Q: The target is an acyl carrier protein from an unclassified Nitrospirota bacterium, and the binder is a nanobody.

Target sequence: MAVRRTAVHRPQQSAVASQVMEALGDYLNKDQRKLGATLSLREDLGLDSLAIIELLYRIEEAFDLSIPDEDLEKLQTVGDVIVYIEHTLGPKTSPAAAKLTKAKKRK

Starting nanobody: QVQLVESGGGLVQAGDSLRLSCAASGRTFSIRAMGWFRQAPGKERERVASIFAASGTADYADSVKGRFTISRDNAKRTLYLQMNTLKPEDTAVYYCAALTRSREYYWGQGTQVTVSS

Predicted structure:
């Protein structure tokens, strides 16, 4: 069976996708409009292991999450990062809600 | 904190091999990735190779693929760069780098590699 599209999804419609693209553009000093979910972090964006960790630290900070070492290996494309964050945050924990977590005190 | 000390540089002839070592000490448990970088006179520092500490997944600059191999000795906390088929263009100061869980980036002082034609 040939690849079938049962739903149309638009890249960068989610708040997570938009924030990841913005962070990636800032990190790479590149226009985020030239970035896409299918780009490989290593092969297409040229990131080495150190650069990938630095990028992920920015993402951890932006979304207030912690990415375990075993999950780092799974993040090979920009889309992998977006999906990982969306699954980690869940449907009711949006990027806006994550930024509002500053009300969650560490008292 | 982490301390990195490179060794193994020297003067060699084109076609020779050389192995660089980077001994890591201190809180090496916290290292998540390491790499080798180099800087030739008049040029910007460039990545040569890097590696995830946990998995050992490695990457290389196009200019060294097939000739250089990065590896890590788990027991000794030592990073290696095996450089085969050296070319005059490989002449540079080679630096070891590490990035830790606490988001700290550490560099060694560098070791000179000179490849004569």
């Amino acid at each position: 069976m040939a690849v079938r599209r049962t739903a149309v999804h638009r890249p960068q419609q989610s708040a997570v996708a938009s924030q990841v693209m913005e962070a990636l553009g800032d990190y790479l000093n590149k226009d985020q409009r030239k970035l896409g979910a299918t780009l490989s972090l290593r092969e297409d964006l040229g990131l080495d292991s150190l650069a990938i960790i630095e990028l992920l630290y920015r993402i951890e900070e932006a979304f207030d999450l912690s990415i375990p070492d075993e999950d780092l290996e799974k993040l090979q494309t920009v889309g992998d990062v977006i999906v990982y964050i969306e699954h980690t945050l869940g449907p009711k924990t949006s990027p806006a809600a994550a930024k509002l977590t500053k009300a969650k005190k560490r008292k | 904190q982490v301390q990195l000390v490179e060794s193994g540089g020297g003067l060699v002839q084109a076609g020779d091999s050389l192995r660089l070592s980077c001994a890591a000490s201190g809180r090496t448990f916290s290292i998540r990735a390491m790499g080798w970088f180099r800087q030739a006179p008049g040029k910007e520092r460039e990545r040569v190779a890097s590696i995830f500490a946990a998995s050992g997944t490695a990457d290389y600059a196009d200019s060294v693929k097939g000739r250089f191999t990065i590896s890590r000795d788990n027991a000794k906390r030592t990073l290696y760069l095996q450089m085969n088929t050296l070319k005059p263009e490989d002449t540079a100061v080679y630096y070891c780098a590490a990035l830790t869980r606490s988001r700290e980036y550490y560099w060694g002082q560098g070791t000179q590699v000179t490849v004569s034609s």

How does this design sit?

A: All structures and binding outcomes here are computed, not measured. Numbering runs sequentially along each chain, without an antibody scheme. The binder's Ala33, Phe37, Leu99 and Tyr105 gather around the target's helical Leu50. In CDR1, Arg32 reaches target Tyr57 and Asp69. CDR2 covers target Arg42, Ser49 and Glu73, while Arg103 in CDR3 pairs with target Glu60 and Glu61.

Q: How does binding shift if the binder changes arginine 32 to histidine and phenylalanine 52 to glycine?

A: It is predicted to fall sharply, with no reliable pose. Arg32 forms a salt bridge with target Asp69, and Phe52 lies against target Ser49 and Ile53. Histidine is shorter and mostly neutral, and glycine has no side chain, so either could be responsible.

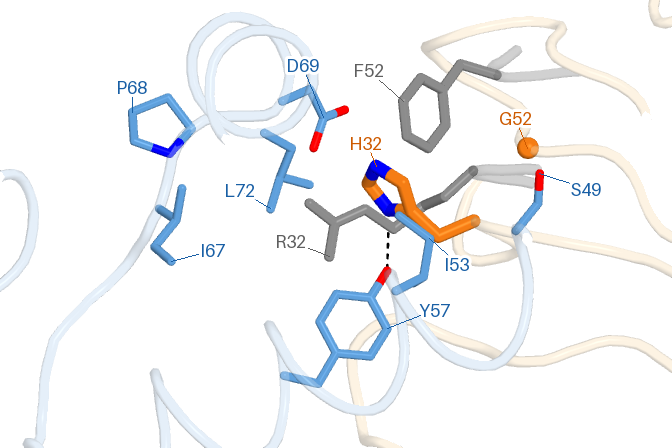
Arginine 32 to histidine and phenylalanine 52 to glycine near target Ile53, Tyr57 and Asp69, with old side chains gray, new ones orange and target residues blue. Here and below, any dashes link polar atoms that lie close in one sampled model; the text counts only contacts that most of the models share.

Q: Do arginine 32 to glutamate and aspartate 59 to leucine strengthen or weaken binding?

A: They are predicted to weaken it greatly, leaving the placement uncertain. Glutamate would bring negative charge toward target Asp69. Leucine cannot reproduce CDR2 Asp59's salt bridge to target Arg42 or its hydrogen bonds to target Ser49.

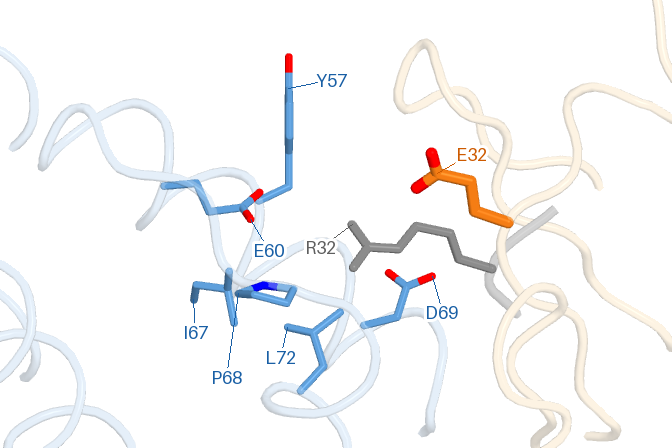
Arginine 32 to glutamate near target Tyr57, Glu60 and Asp69.

Q: Would threonine 57 to serine and arginine 103 to lysine tighten or loosen the grip?

A: Tighten it, in the prediction, and this mutant becomes the current lead. The contacts don't explain why. Ser57 gives up threonine's hydrogen bond to target Glu73, and Lys103 still rests on target Tyr57 but lacks arginine's salt bridges.

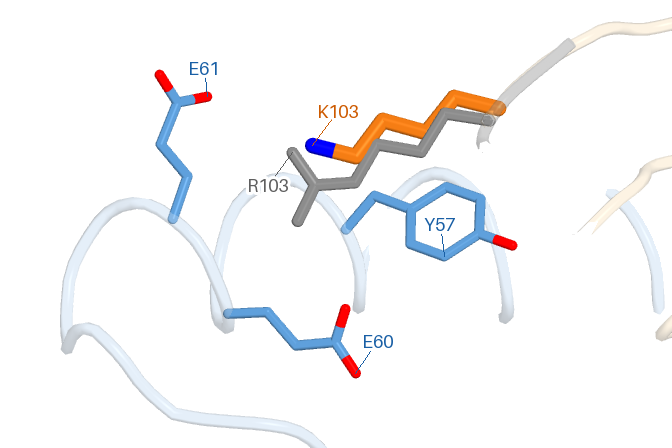
Arginine 103 to lysine beside target Tyr57, Glu60 and Glu61.

Q: Do phenylalanine 52 to isoleucine, alanine 53 to leucine and alanine 54 to serine reduce binding?

A: No, predicted binding increases, and all three CDR2 mutations are kept. Ile52 covers less than phenylalanine but holds onto target Ser49 and Ile53. Position 53 still makes no lasting contact, and 54 stays against target Asp69. The smaller Ile52 may let its neighbors settle, since binder Ser57 gains a hydrogen bond to target Arg42 and binder Arg32 now reaches target Ile53.

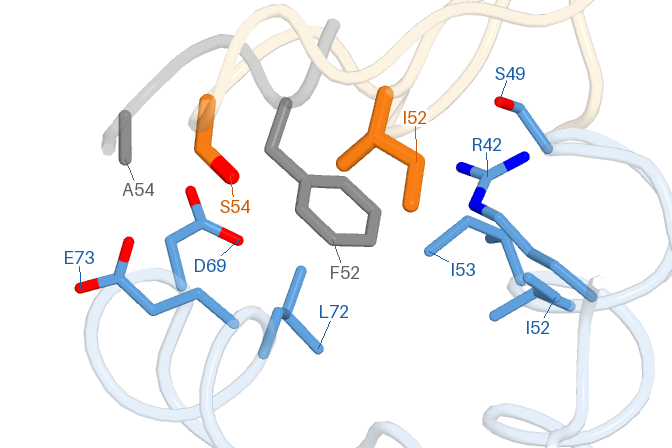
Phenylalanine 52 to isoleucine and alanine 54 to serine near target Ser49, Ile53 and Asp69.

Q: Can serine 50 to tyrosine with tyrosine 105 to arginine out-bind the current lead?

A: No, it is predicted to fall far short, with no dependable pose. Ser50 hydrogen-bonds to the backbone of target Ser49, where a ring may not fit. Arginine would also replace Tyr105's aromatic cover of target Leu50 with a charge.

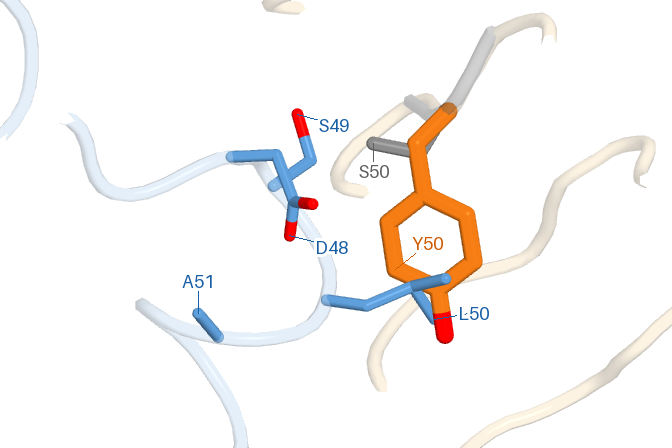
Serine 50 to tyrosine, overlaid on the earlier pose, near target Asp48, Ser49 and Leu50.

Q: True or false: serine 54 to phenylalanine and threonine 100 to methionine would cost some binding.

A: False; predicted binding improves, making this the current lead. Phe54 extends serine's contact with target Asp69 to Glu70, perhaps by lying along their carbon atoms. Met100 only grazes target Tyr57, as threonine does, and binder Lys103 picks up target Glu54. Neither mutation can take sole credit.

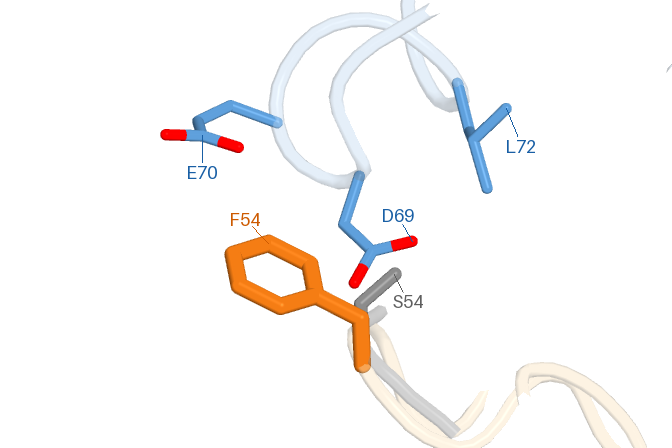
Serine 54 to phenylalanine beside target Asp69, Glu70 and Leu72.

Q: What shift comes with isoleucine 52 to tryptophan and leucine 99 to methionine?

A: A steep predicted drop, without a trustworthy pose. Tryptophan may crowd Ile52's spot on target Ser49 and Ile53. Leu99, in CDR3, nestles among target Leu50, Ile53, Glu54 and Tyr57, which flexible methionine may fill less well.

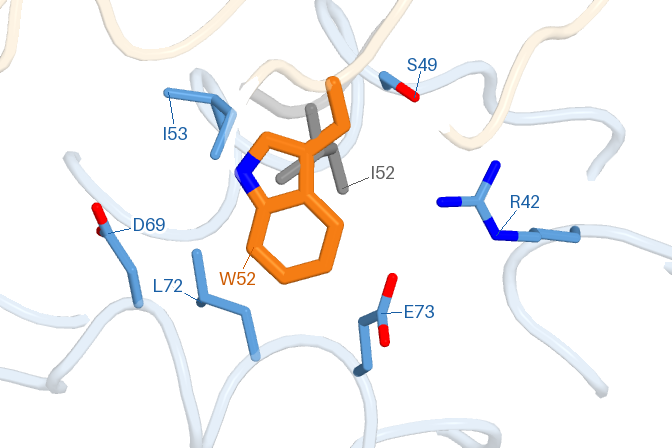
Isoleucine 52 to tryptophan near target Ser49, Ile53 and Leu72.

Q: Is binding stronger or weaker with phenylalanine 54 to glycine, serine 57 to arginine and methionine 100 to threonine?

A: Much weaker, by prediction. Gly54 loses target Glu70 and hardly reaches Asp69. Arg57 replaces a hydrogen bond to target Arg42 with a close, probably repulsive, meeting of positive charges. Position 100 remains marginal.

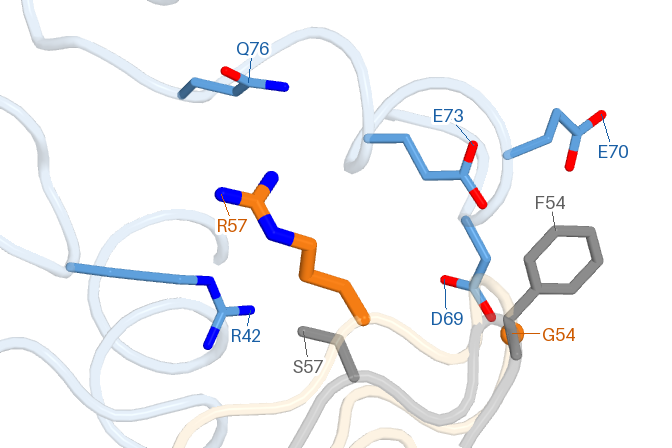
Serine 57 to arginine and phenylalanine 54 to glycine near target Arg42, Asp69 and Glu70.

Q: Would methionine 34 to valine, isoleucine 52 to lysine and leucine 99 to phenylalanine tighten the grip?

A: They are expected to loosen it severely, and no clear pose emerges. Met34 only brushes target Leu50, so the likelier causes are a charge against target Ile53 and a bulky ring in Leu99's niche.

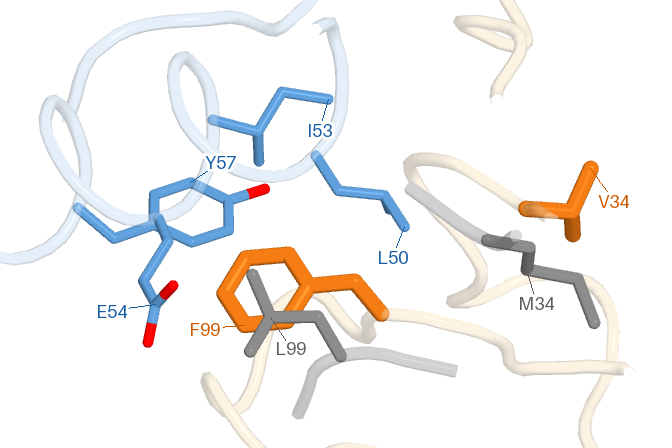
Leucine 99 to phenylalanine and methionine 34 to valine near target Leu50, Ile53 and Tyr57.

Q: Do arginine 32 to alanine, serine 57 to aspartate and arginine 101 to histidine reduce binding?

A: Yes, heavily in the model, which cannot place this mutant reliably. In the current lead, both arginines lie on target Tyr57 and pair with Glu60, and Arg32 also holds Asp69. Losing them plausibly outweighs any attraction between Asp57 and target Arg42.

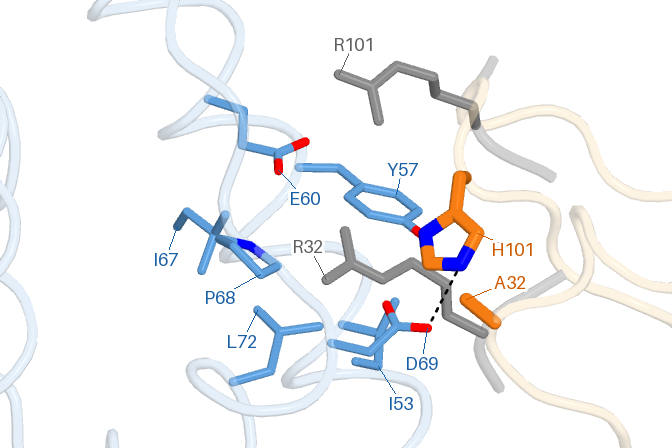
Arginine 32 to alanine and arginine 101 to histidine near target Tyr57, Glu60 and Asp69.

Q: Can isoleucine 51 to tyrosine, serine 55 to arginine and arginine 101 to phenylalanine beat the current lead?

A: No, predicted binding is far lower and the pose is unresolved. Ile51 scarcely meets the target, and Ser55 rests on target Glu73, which might welcome arginine. Phe101 cannot keep the salt bridge to target Glu60, one possible cause.

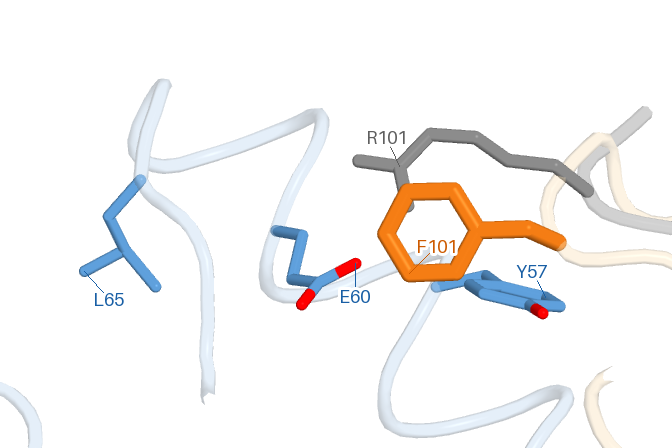
Arginine 101 to phenylalanine, overlaid on the earlier pose, near target Tyr57 and Glu60.

Q: True or false: methionine 34 to leucine with isoleucine 52 to serine costs binding.

A: True; the predicted loss is large, with no settled pose. The change at 34 is conservative and peripheral, whereas small, polar serine would probably leave target Ile53 poorly covered.

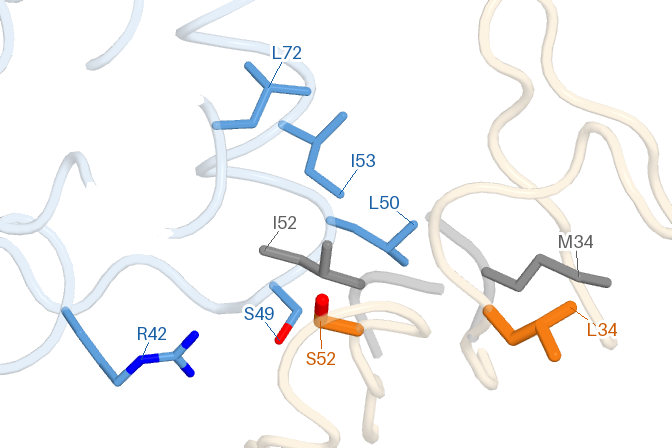
Isoleucine 52 to serine and methionine 34 to leucine near target Ser49, Leu50 and Ile53.

Q: How does binding move with alanine 33 to isoleucine and tyrosine 105 to isoleucine?

A: Far downward in the prediction, with no convincing placement. Ala33 sits against target Leu50 and Ile53, perhaps without room for branching, and Ile105 offers target Leu50 less surface than tyrosine.

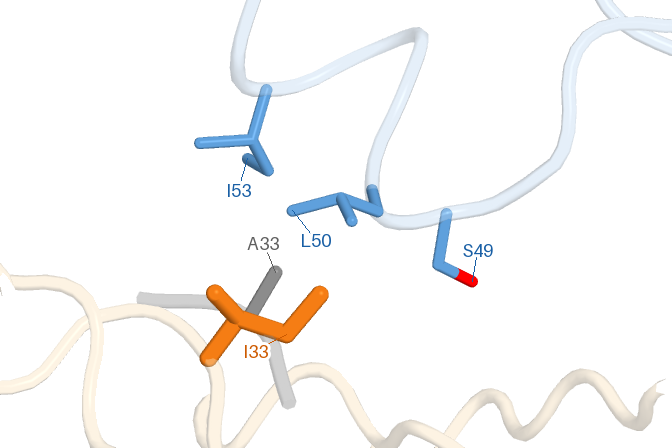
Alanine 33 to isoleucine beside target Ser49, Leu50 and Ile53.

Q: Do serine 50 to asparagine and tyrosine 105 to phenylalanine strengthen or weaken it?

A: They weaken predicted binding considerably. Asn50 still hydrogen-bonds to target Ser49, but serine's bond to the backbone is gone, and Phe105 only skims target Leu50. Binder Ala33 also loses target Ile53, suggesting that the central fit is disturbed despite new contacts elsewhere.

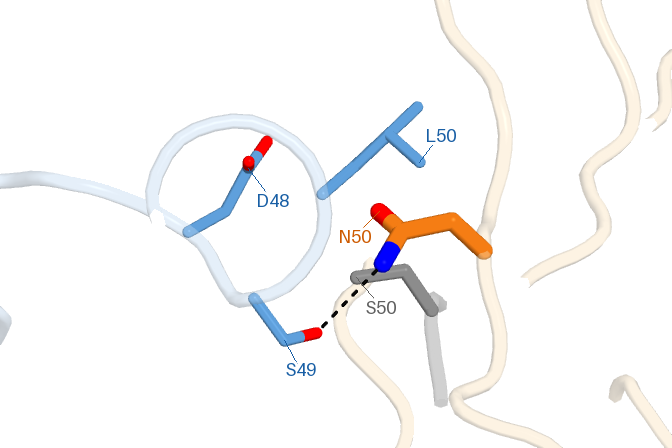
Serine 50 to asparagine beside target Asp48, Ser49 and Leu50.

Q: Tighter or looser with serine 55 to asparagine and methionine 100 to phenylalanine?

A: Looser in the model, though less drastically. Asn55 slips away from target Glu73, and Phe100 adds no real contact. Binder Lys103 loses target Tyr57 and a salt bridge to Glu61 while nearing the positive Arg58, which may contribute.

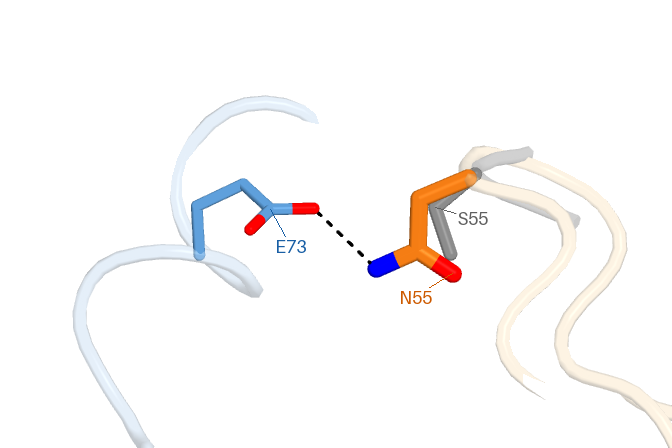
Serine 55 to asparagine beside target Glu73.

Q: Do glycine 35 to asparagine, serine 50 to aspartate and isoleucine 52 to leucine reduce binding?

A: Yes, the computed reduction is large. Asn35 remains marginal, Asp50 gains a salt bridge to target Arg42, and Leu52 touches more than isoleucine. However, Asp50 leaves target Leu50, and binder Arg32 loses target Tyr57 and Glu60. The local gains seem to come at the expense of the overall fit.

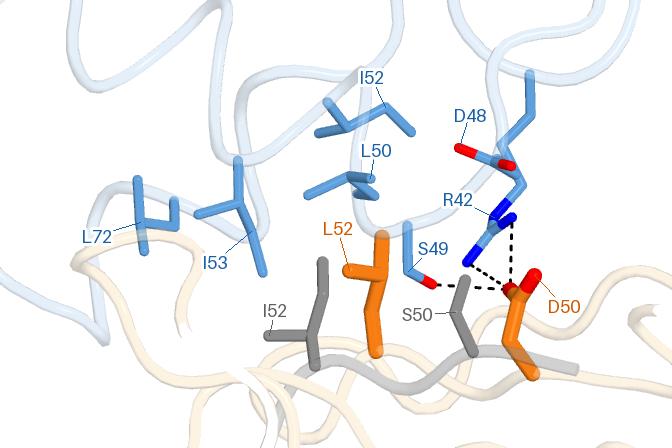
Isoleucine 52 to leucine and serine 50 to aspartate near target Arg42, Ser49 and Ile53.

Q: Can serine 50 to methionine, leucine 99 to phenylalanine and arginine 101 to glutamine out-bind the current lead?

A: No, they are predicted to trail badly. Met50 loses the backbone hydrogen bond to target Ser49. Phe99 keeps only target Leu50 from leucine's niche, and Gln101 trades target Tyr57 and Glu60 for a hydrogen bond to Asp69.

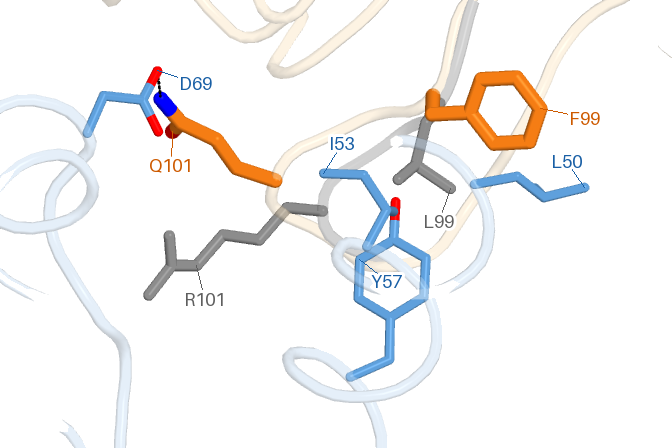
Leucine 99 to phenylalanine and arginine 101 to glutamine near target Leu50, Tyr57 and Asp69, with the old binder overlaid on the new pose.

Q: True or false: arginine 32 to tyrosine, serine 50 to leucine and phenylalanine 54 to lysine cost binding.

A: True, a great deal by prediction, and the pose is indeterminate. Lysine might suit target Asp69 and Glu70, but tyrosine cannot make Arg32's salt bridges, nor leucine Ser50's side-chain hydrogen bond.

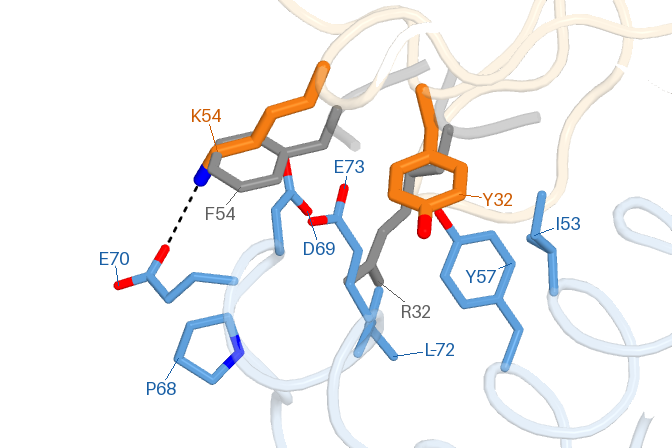
Arginine 32 to tyrosine and phenylalanine 54 to lysine near target Tyr57, Asp69 and Glu70.

Q: How does binding respond to phenylalanine 54 to leucine, serine 57 to threonine and glutamate 104 to aspartate?

A: It is predicted to drop markedly. Leu54 keeps target Asp69 and Glu70, and position 104 stays out of steady contact. Thr57 lacks serine's hydrogen bond to target Arg42, while binder Arg32 and Ala33 lose target Ile53, so small changes may unseat the wider interface.

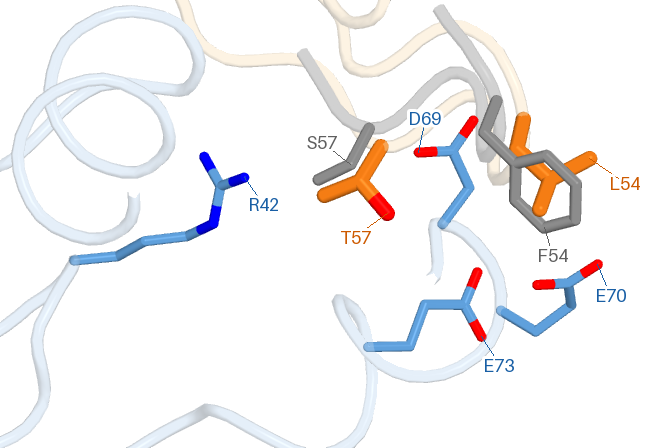
Phenylalanine 54 to leucine and serine 57 to threonine near target Arg42, Asp69 and Glu70.

Q: Which design is best overall?

A: The mutant that adds Phe54 and Met100 to Ile52, Leu53, Ser57 and Lys103. Its predicted binding is far better than the start's, with a confidently modelled interface.

Final sequence: QVQLVESGGGLVQAGDSLRLSCAASGRTFSIRAMGWFRQAPGKERERVASIILFSGSADYADSVKGRFTISRDNAKRTLYLQMNTLKPEDTAVYYCAALMRSKEYYWGQGTQVTVSS

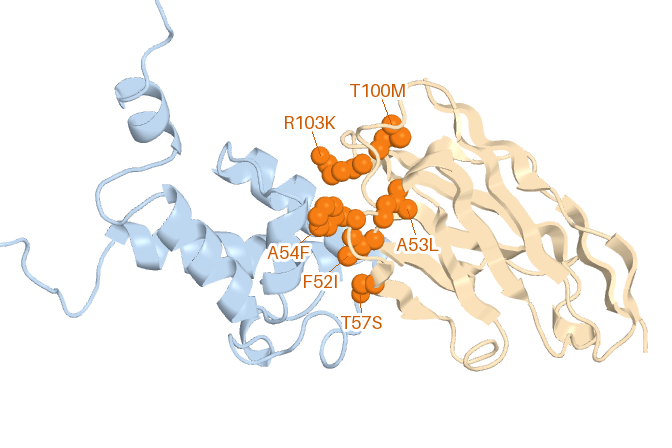
The whole final complex, with the target pale blue, the binder pale orange and side chains that differ from the start as orange spheres.

Q: What does this target want from a binder?

A: The predictions favor a close hydrophobic fit around target Leu50 and Ile53, supplied by binder Ala33, Phe37, Ile52, Leu99 and Tyr105. They favor long, positive side chains at binder positions 32, 101 and 103, lying across target Tyr57 and reaching Glu60, Glu61 and Asp69. Around target Arg42, Asp48 and Ser49, they favor small serines at binder positions 50 and 57, with Asp59 and Arg47 providing salt bridges. At the edge, the binder's Phe54 covers target Asp69 and Glu70.

They disfavor enlarging binder positions 33, 50 or 99, making 52 tiny, charged or as bulky as tryptophan, removing the arginines at 32 or 101, and putting positive charge beside target Arg42. Because every mutant combines mutations, these preferences for individual positions remain inferences.